The target is a DUF4440 domain-containing protein from the nematode Oesophagostomum dentatum, and the sequence used may be a single domain of it. The site lies mostly on β-strands, with a few adjoining loop residues, and mixes hydrophobic and charged side chains.

Target sequence: MSPSEEAKTVIKPLFDDYTKHMKDHELDKAAEHLDPNFVAVRVGKKAIFGREQLKKEFEESIEEYGKATSSEVTEEEYVMVGDFAVVKGHFEATSEKKGVVKGKFTQIWRKHGDTYLLLHDEVDLA

The binder is a helical minibinder of 86 residues that meets the site mainly through its third and fourth helices.

Starting design: SKFKKFLKKAYKKVKKETKGVPPKVRKKILKIAKKVKKEAEKNIKGLFDVRKQAMKEAGATDEERNTILLYVSDMIPDIFVFKAKQ

Predicted complex (target, then binder):
């Protein structure tokens, strides 16, 4: 199994579960995936530090865009770097207030025992 | 080395992008960006410890700390990807 295939096998289930909880507004469950030193970045706009800031970031996103009615991730790339896994890809979501929103994302997950926690989530909107 | 040249470019990008940031905050950003560059040359796996320590040492408002974080954290994913491809 290639390093890319290994990274996908390990991270895809975690990525999907995190994304599902965020989509369903289950923020406590989504936060279980986060490293205590988690950072969210919107390129050129803002960043937050600490998993406890997830709710604030989510509320600001809902205020700006409204709820997402659909979303899709494509062109995922997975890379292993030691105890870290990097996921890059494209997304497209339909938002209540701003219609179709597209961009690129980059995530870095760090190994903690038998699982990984999300340490960095970066979004660059088109 | 190619990696050193890449890190030099990454630092210069931070210098360019922060020209509109208040001088006291920009000074802190550039200091931390230099630490990120130096740590990457030694051990890229320590970059998140540098980020964590930088946030602990920032004694400003949440908004100021998040501004510093924005420019410093933006460097990190590209460094990891570059290193993975060597």
């Amino acid at each position: 199994m290639s390093p890319s295939e290994e990274a996908k096998t390990v991270i895809k289930p975690l990525f999907d579960d995190y994304t599902k909880h965020m989509k369903d507004h289950e923020l406590d469950k989504a936060a279980e995936h986060l490293d205590p030193n988690f950072v969210a970045v919107r390129v050129g706009k803002k960043a937050i530090f600490g998993r406890e800031q997830l709710k604030k970031e989510f509320e600001e996103s809902i205020e700006e865009y409204g709820k997402a009615t659909s979303s899709e991730v494509t062109e995922e790339e997975y890379v292993m770097v030691g105890d870290f896994a990097v996921v890059k890809g494209h997304f497209e979501a339909t938002s209540e207030k701003k219609g179709v929103v597209k961009g690129k994302f980059t995530q870095i997950w760090r190994k903690h025992g038998d699982t990984y926690l999300l340490l960095h989530d970066e979004v660059d909107l088109a | 080395s190619k990696f050193k040249k890449f890190l030099k470019k990454a630092y210069k990008k931070v210098k360019k992008e922060t020209k509109g940031v208040p001088p006291k905050v920009r000074k802190k950003i550039l200091k931390i960006a230099k630490k990120v560059k130096k740590e990457a040359e030694k051990n890229i796996k320590g970059l998140f410890d540098v980020r964590k320590q930088a946030m602990k040492e920032a004694g400003a408002t949440d908004e100021e700390r998040n501004t510093i974080l924005l420019y410093v954290s933006d460097m990190i994913p590209d460094i990891f990807v570059f290193k993975a491809k060597q």

All structures and binding outcomes here are computational predictions, and none comes from an assay. Each design alters the best design so far and is compared with it. The changed residues always belong to the binder.

## Design 1: position 74

The first change is Asp74 to Arg, in helix 4, where the aspartate lies near the like charge of target Glu122. With it, the binder is predicted to bind more tightly, and the change is kept. Arg74 forms a salt bridge with Glu122 and packs against both it and target Val43. Turning repulsion into attraction probably explains the gain.

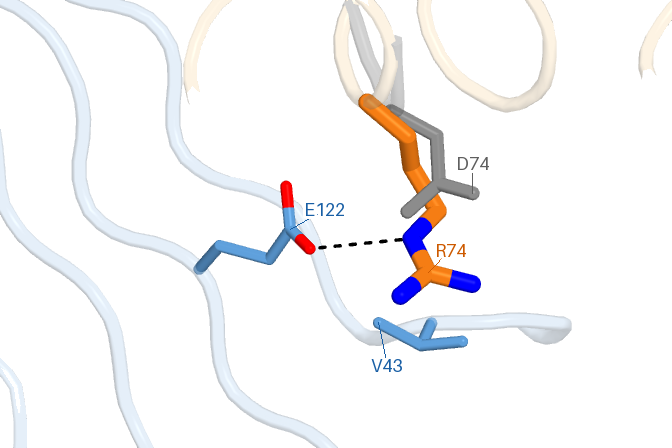
Asp74 to Arg beside target Val43 and Glu122, with the old side chain gray, the new one orange and the target's residues blue. Throughout, dashed lines are the polar contacts of just the one model drawn; only those that persist from model to model count as bonds in the text.

## Design 2: positions 66, 69 and 80

This design combines Asn66 to Ser, Leu69 to Gln and Phe80 to Ile, all in helix 4. Asn66 hydrogen-bonds to the target's Ala47 backbone and Gln53, Leu69 rests on target Val39 and Phe49, and Phe80 covers target Val81, Phe84, Val86 and Ile108. Computed binding comes out far weaker. Ser66 keeps only the backbone bond, Gln69 brings a polar amide to hydrophobic neighbors, and Ile80 loses target Val81 and Val86. Any of these could contribute.

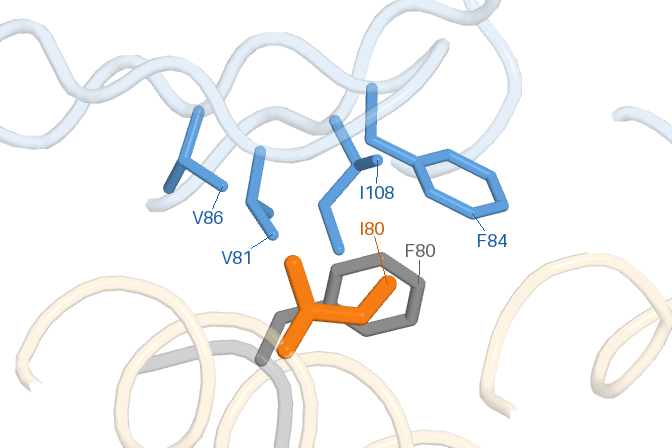
Phe80 to Ile, with target Val81, Phe84, Val86 and Ile108.

## Design 3: positions 73, 80 and 81

The changes are Ser73 to Thr, Phe80 to Gln and Val81 to Leu. Phe80 sits on its hydrophobic patch, while Ser73 grazes target Val39, Val41 and His120, and binder Val81 grazes target Val86 and Lys88. Carrying all three, the binder is greatly impaired in predicted binding. Thr73 packs on target His120 and Leu81 on target Val79, Val86 and Lys88, but Gln80 retains only target Val81. Lost hydrophobic cover at 80 plausibly outweighs the added packing.

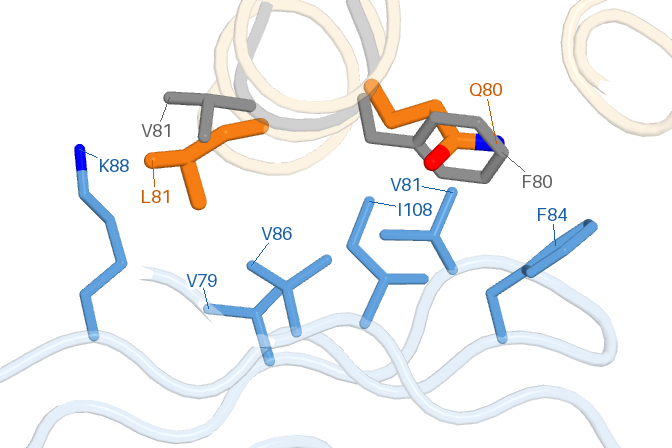
Phe80 to Gln and Val81 to Leu, with target Val79, Val81, Phe84, Val86, Lys88 and Ile108.

## Design 4: position 52

Lys52 to Leu replaces a helix 3 residue that leans on target Asn37. Modelled binding is preserved, and without a gain the change is set aside. Leucine makes the same contact, suggesting that it does not depend on the lysine's charge.

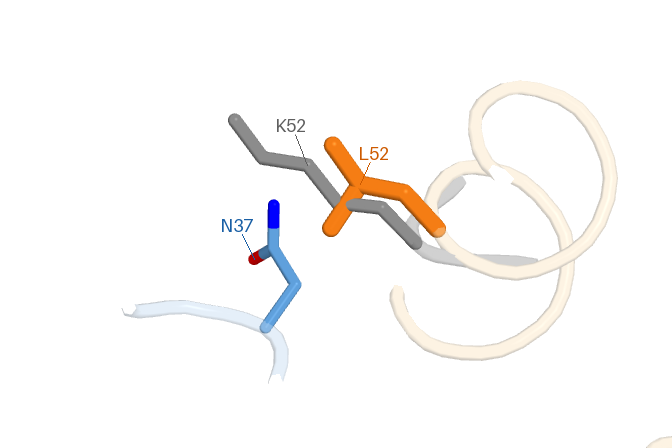
Lys52 to Leu beside target Asn37.

## Design 5: positions 48, 51 and 66

Here Phe48 to Leu and Arg51 to Trp, in helix 3, accompany Asn66 to Phe. Phe48 packs on target Phe84, Ile108 and Leu119. Arg51 hydrogen-bonds to target His120 and the backbones of Asn37 and Leu119, and Asn66 to target Ala47 and Gln53. The combination is predicted to disfavor binding strongly. The binder cannot be placed reliably on the target, so no contacts explain the loss. Shrinking one interface residue while enlarging two others may spoil the fit.

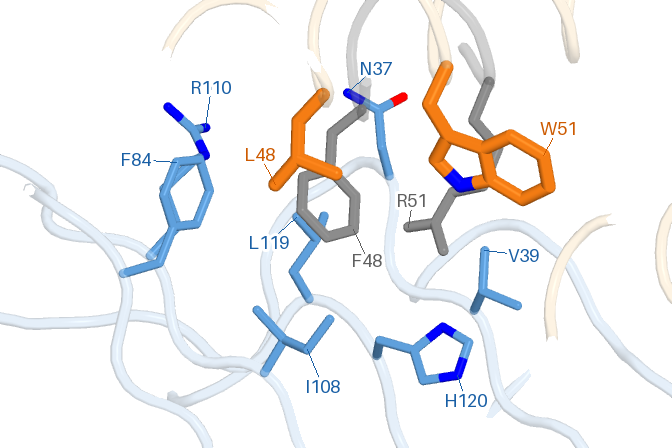
Phe48 to Leu and Arg51 to Trp, with target residues including Asn37, Phe84, Ile108, Leu119 and His120.

## Design 6: position 67

Thr67 to Ile alters a helix 4 residue that has no lasting contact with the target. It is expected to leave binding about as it is, and is not adopted. Isoleucine also stays clear of the target, which probably explains the indifference.

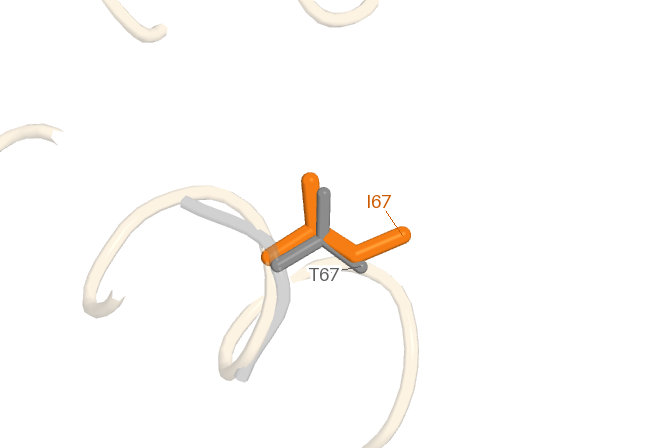
Thr67 to Ile, with no target residue near enough to be drawn.

## Design 7: position 73

Ser73 to Phe puts a large ring where serine only brushes target Val39, Val41 and His120. In the model the binder holds the target about as tightly as before, and serine stays. The ring merely skims His120, although binder Leu70 gains contact with target Ala47. The extra bulk seems to find no pocket to fill.

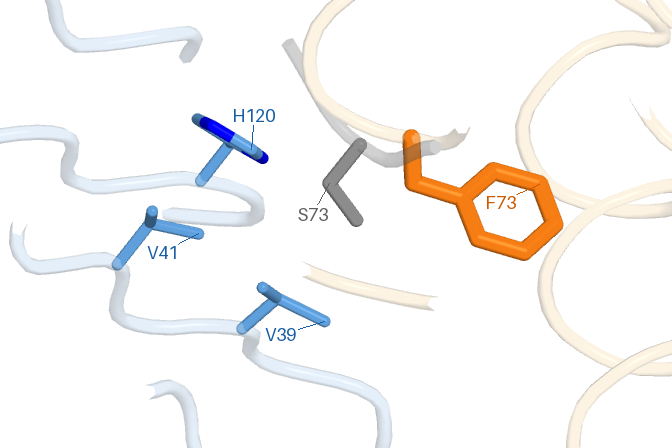
Ser73 to Phe, with target Val39, Val41 and His120.

## Design 8: positions 29 and 77

Ile29 to Met, in helix 2 and out of contact with the target, is paired with Pro77 to Ala, where proline packs on target Ile108 and His120. Predicted binding comes out stronger, and both changes are carried forward. Ala77 touches only His120, and Met29 makes no target contact. Binder Ala84 gains target Val86, while Arg51 loses its bonds to target Leu119 and His120. These contacts hardly explain the gain. Removing a proline may let helix 4 form more regularly, but an effect of Met29 cannot be excluded.

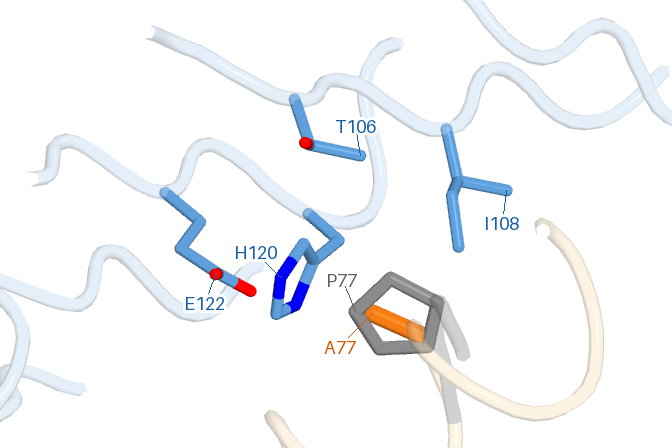
Pro77 to Ala, with target Thr106, Ile108, His120 and Glu122.

## Design 9: positions 20, 52 and 55

This design makes Gly20 to Asn, in a loop, with Lys52 to Leu and Met55 to Leu. Of the old residues, only Lys52 steadily touches the target, at Asn37. The binder is essentially unchanged in computed binding, so none is retained. Leu52 keeps that contact and the other two make none, leaving the interface much as it was.

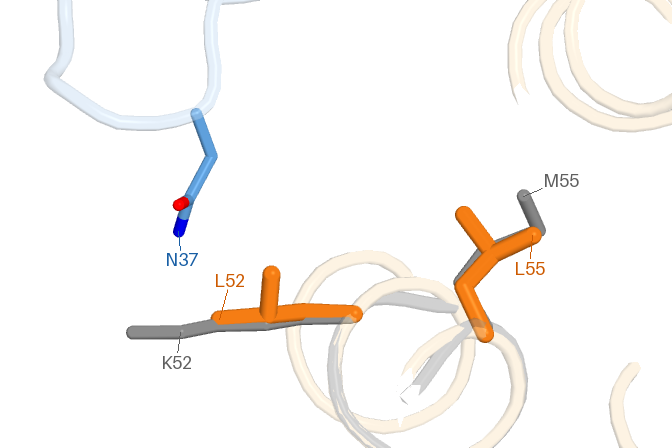
Lys52 to Leu and Met55 to Leu, with target Asn37.

## Design 10: positions 45, 70 and 83

The changes are Lys45 to Arg, Leu70 to Phe and Lys83 to Ile. Binder Lys45, in a loop, grazes target Asp83 and Phe84, Leu70 packs on target Lys45 and Lys46, and Lys83 grazes target Val81. Predicted binding holds level, and the set is dropped. Arg45 forms a salt bridge with target Asp83, Phe70 spreads over target Val41, Val43, Lys46 and Ala47, and Ile83 packs on target Val81. Contacts lost by binder Asn66 and Arg74 may offset these additions.

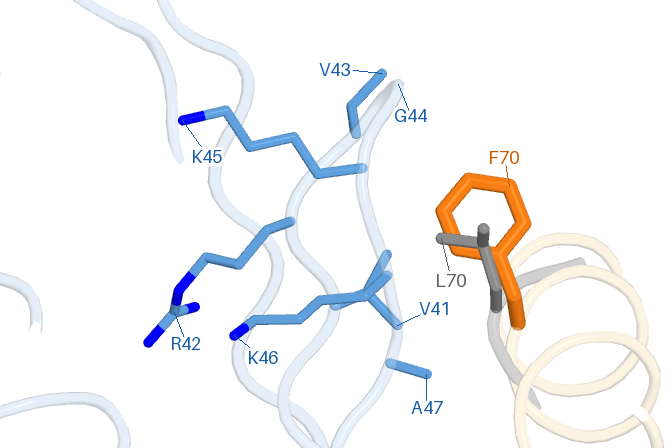
Leu70 to Phe, with the target stretch from Val41 to Ala47.

## Design 11: positions 51, 52 and 67

Arg51 to Met joins Lys52 to Leu and Thr67 to Ile. Arg51 hydrogen-bonds to the target's Asn37 backbone and packs on target Val39, Lys52 touches target Asn37, and Thr67 has no steady partner. Together the changes favor binding in the model, giving a new best design so far.

Neither Met51 nor Ile67 holds a steady target contact, but Leu52 now also reaches target Phe49, as does binder Arg65. Binder Phe48 trades target Phe84 for His120, Ser73 hydrogen-bonds to His120, and Asn66 loses its hydrogen bonds. The changes at 52 and 67 were each neutral earlier, so removing the arginine may let the helices settle differently, though that change is never tested alone.

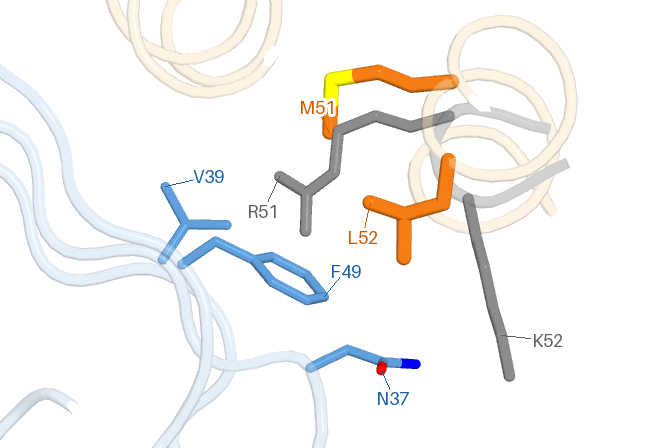
Lys52 to Leu and Arg51 to Met, with target Asn37, Val39 and Phe49.

## Design 12: positions 48 and 80

Phe48 to Met and Phe80 to Leu replace two aromatic rings. Phe48 lies on target Ile108, Leu119 and His120, and Phe80 on target Val81, Phe84 and Ile108. The pair is expected to weaken binding sharply. Met48 retains only Leu119, and Leu80 loses target Val81. Thinner packing around target Ile108 is a likely cause, and a new salt bridge from binder Lys45 to target Asp83 does not make up for it.

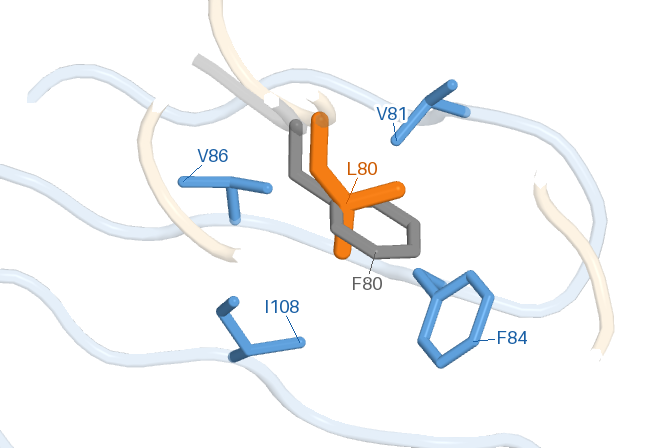
Phe80 to Leu, with target Val81, Phe84, Val86 and Ile108.

## Design 13: positions 69, 77 and 81

The design carries Leu69 to Glu, Ala77 to Val and Val81 to Asn. The old residues pack, respectively, on target Val39 and Phe49, on target Ile108 and His120, and on target Lys88. The binder is predicted to bind much less tightly. Glu69 and Asn81 barely reach the target, and Val77 shifts toward target Thr106 and Glu122. Binder Ser73 loses its hydrogen bond, and Arg74 its salt bridge to target Asp124. A charge on the hydrophobic patch at 69 is a plausible cause, though not an isolated one.

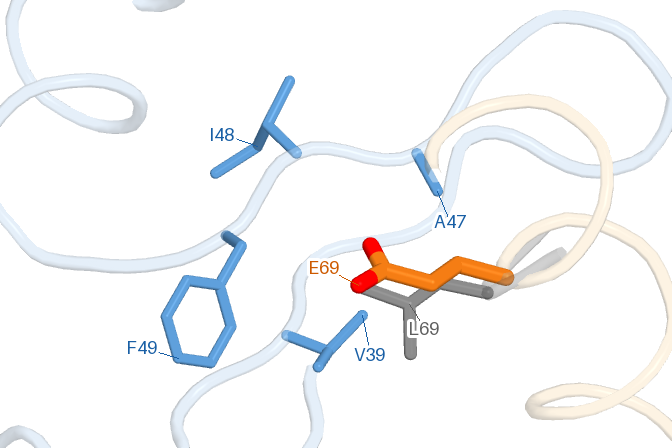
Leu69 to Glu, with target Val39, Ala47, Ile48 and Phe49.

## Design 14: positions 48, 65 and 69

Phe48 to Tyr comes with Arg65 to Met and Leu69 to Met. Phe48 contacts target Ile108, Leu119 and His120, while Arg65 and Leu69 share target Phe49, the leucine also touching target Val39. Computed binding comes out weaker. Both methionines keep the old contacts. Tyr48 hydrogen-bonds to His120 but leaves Ile108, and binder Ser73 loses its own bond to His120. The added hydroxyl may therefore cost more than it brings.

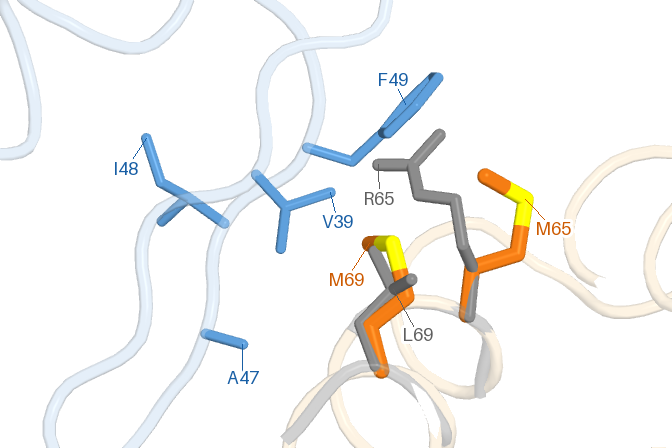
Leu69 to Met and Arg65 to Met, with target Val39, Ala47, Ile48 and Phe49.

## Design 15: positions 77 and 80

Ala77 to Lys is combined with Phe80 to Leu. Both old residues touch target Ile108, with Ala77 also on target His120 and Phe80 on target Val81 and Phe84. The binder is about unchanged in predicted binding, and neither change is kept. Lys77 adds target Thr106 and a salt bridge to target Glu122, while Leu80 loses target Val81 and binder Arg74 loses target Asp124. Gains and losses may cancel. Leucine is tolerated here, which casts suspicion on Met48 in design 12.

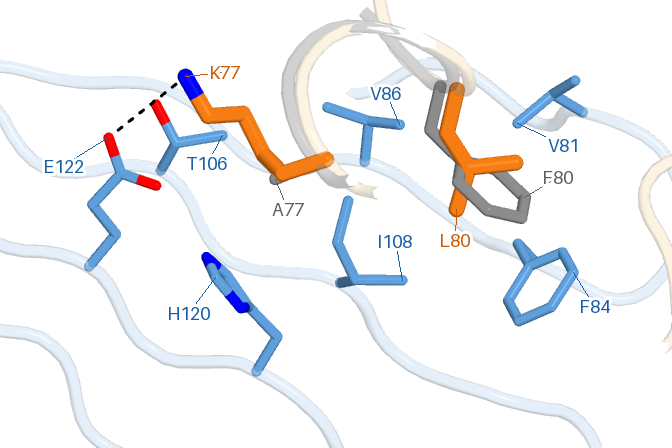
Ala77 to Lys and Phe80 to Leu, with target residues including Val81, Phe84, Ile108, His120 and Glu122.

## Design 16: positions 48, 74 and 77

The changes are Phe48 to Met, Arg74 to Tyr and Ala77 to Gly. Phe48 and Ala77 both pack on target Ile108 and His120, and Arg74 forms salt bridges with target Glu122 and Asp124. Modelled binding is greatly diminished. Tyr74 still lies against target Val43 and Glu122 but cannot pair charges, Met48 loses Ile108, and Gly77 scarcely touches it. All three may contribute, and glycine may also loosen the helix.

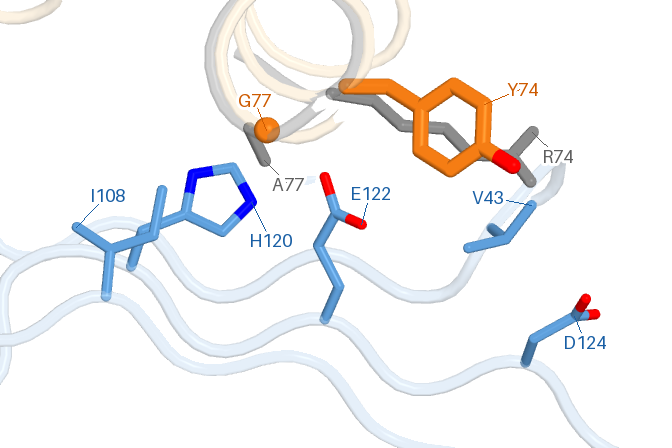
Arg74 to Tyr and Ala77 to Gly, with target Val43, Ile108, His120, Glu122 and Asp124.

## Design 17: positions 65 and 66

Arg65 to Lys and Asn66 to Glu alter neighbors that rest on target Phe49 and Ala47, respectively. Their predicted influence on binding is neutral, and they are not adopted. Lys65 lets go of the target, while Glu66 touches target Ala47 and Ile48. This end of helix 4 seems to accept different polar residues.

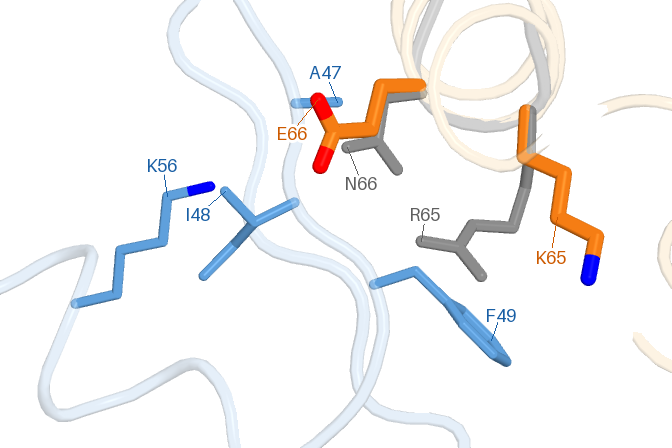
Asn66 to Glu and Arg65 to Lys, with target Ala47, Ile48, Phe49 and Lys56.

## Design 18: positions 48 and 69

Phe48 to Met is paired with Leu69 to Trp. Phe48 covers target Ile108, Leu119 and His120, and Leu69 covers target Val39 and Phe49. The changes are expected to weaken binding severely. No dependable arrangement of the complex emerges, so there are no contacts to interpret. Earlier Met48 designs could still be placed, hinting that tryptophan is too bulky at 69.

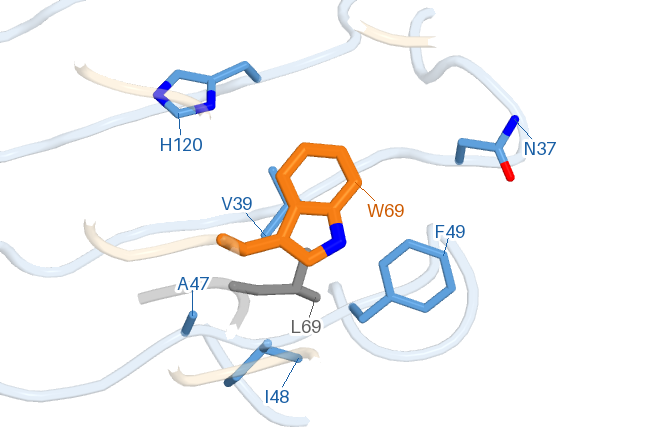
Leu69 to Trp, with target residues including Val39, Ala47, Ile48 and Phe49.

## Design 19: position 80

Phe80 to Tyr adds a hydroxyl to the ring lying on target Val81, Phe84 and Ile108. The binder is predicted to bind about as tightly, and phenylalanine stays. Tyr80 loses target Val81 but keeps Phe84 and Ile108, which appears to be enough here.

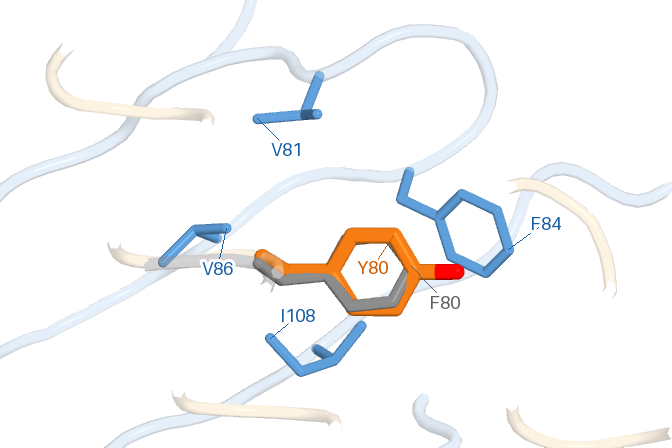
Phe80 to Tyr, with target Val81, Phe84, Val86 and Ile108.

## What the target wants from a binder

The best design overall is design 11, which carries Ile29 to Met, Arg51 to Met, Lys52 to Leu, Thr67 to Ile, Asp74 to Arg and Pro77 to Ala. Its interface is modelled with confidence, and its predicted binding is far better than that of the starting design.

Final design: SKFKKFLKKAYKKVKKETKGVPPKVRKKMLKIAKKVKKEAEKNIKGLFDVMLQAMKEAGATDEERNIILLYVSRMIADIFVFKAKQ

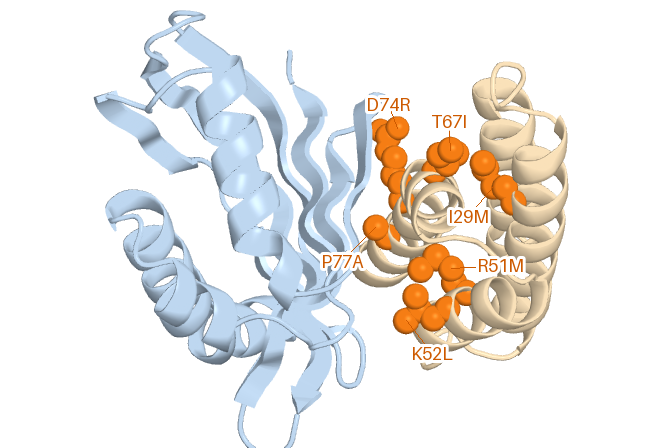
The final complex, with the target pale blue, the binder pale orange and the side chains that differ from the start as orange spheres.

The predictions favor hydrophobic packing on the target's strands, with positive charge facing its acidic residues. Arginine at binder position 74, opposite target Glu122 and Asp124, is the only gain traced to a single change. Position 48 favors phenylalanine against target Ile108, Leu119 and His120, and position 69 favors leucine on target Val39 and Phe49. Every design that alters either fares worse, though always with other changes present. Position 80 suits a large, mostly nonpolar side chain over target Phe84 and Ile108, where tyrosine serves as well as phenylalanine and leucine passes alongside Lys77.

Alanine in place of proline at 77, and methionine and leucine at 51 and 52, are favored as parts of combinations. Positions 65, 66, 67 and 73 allow some latitude, and added contacts alone do not ensure a predicted gain. The predictions argue against an acid at 74 and, less directly, against polar or very bulky residues at 69, glutamine at 80, glycine at 77 and the loss of phenylalanine at 48.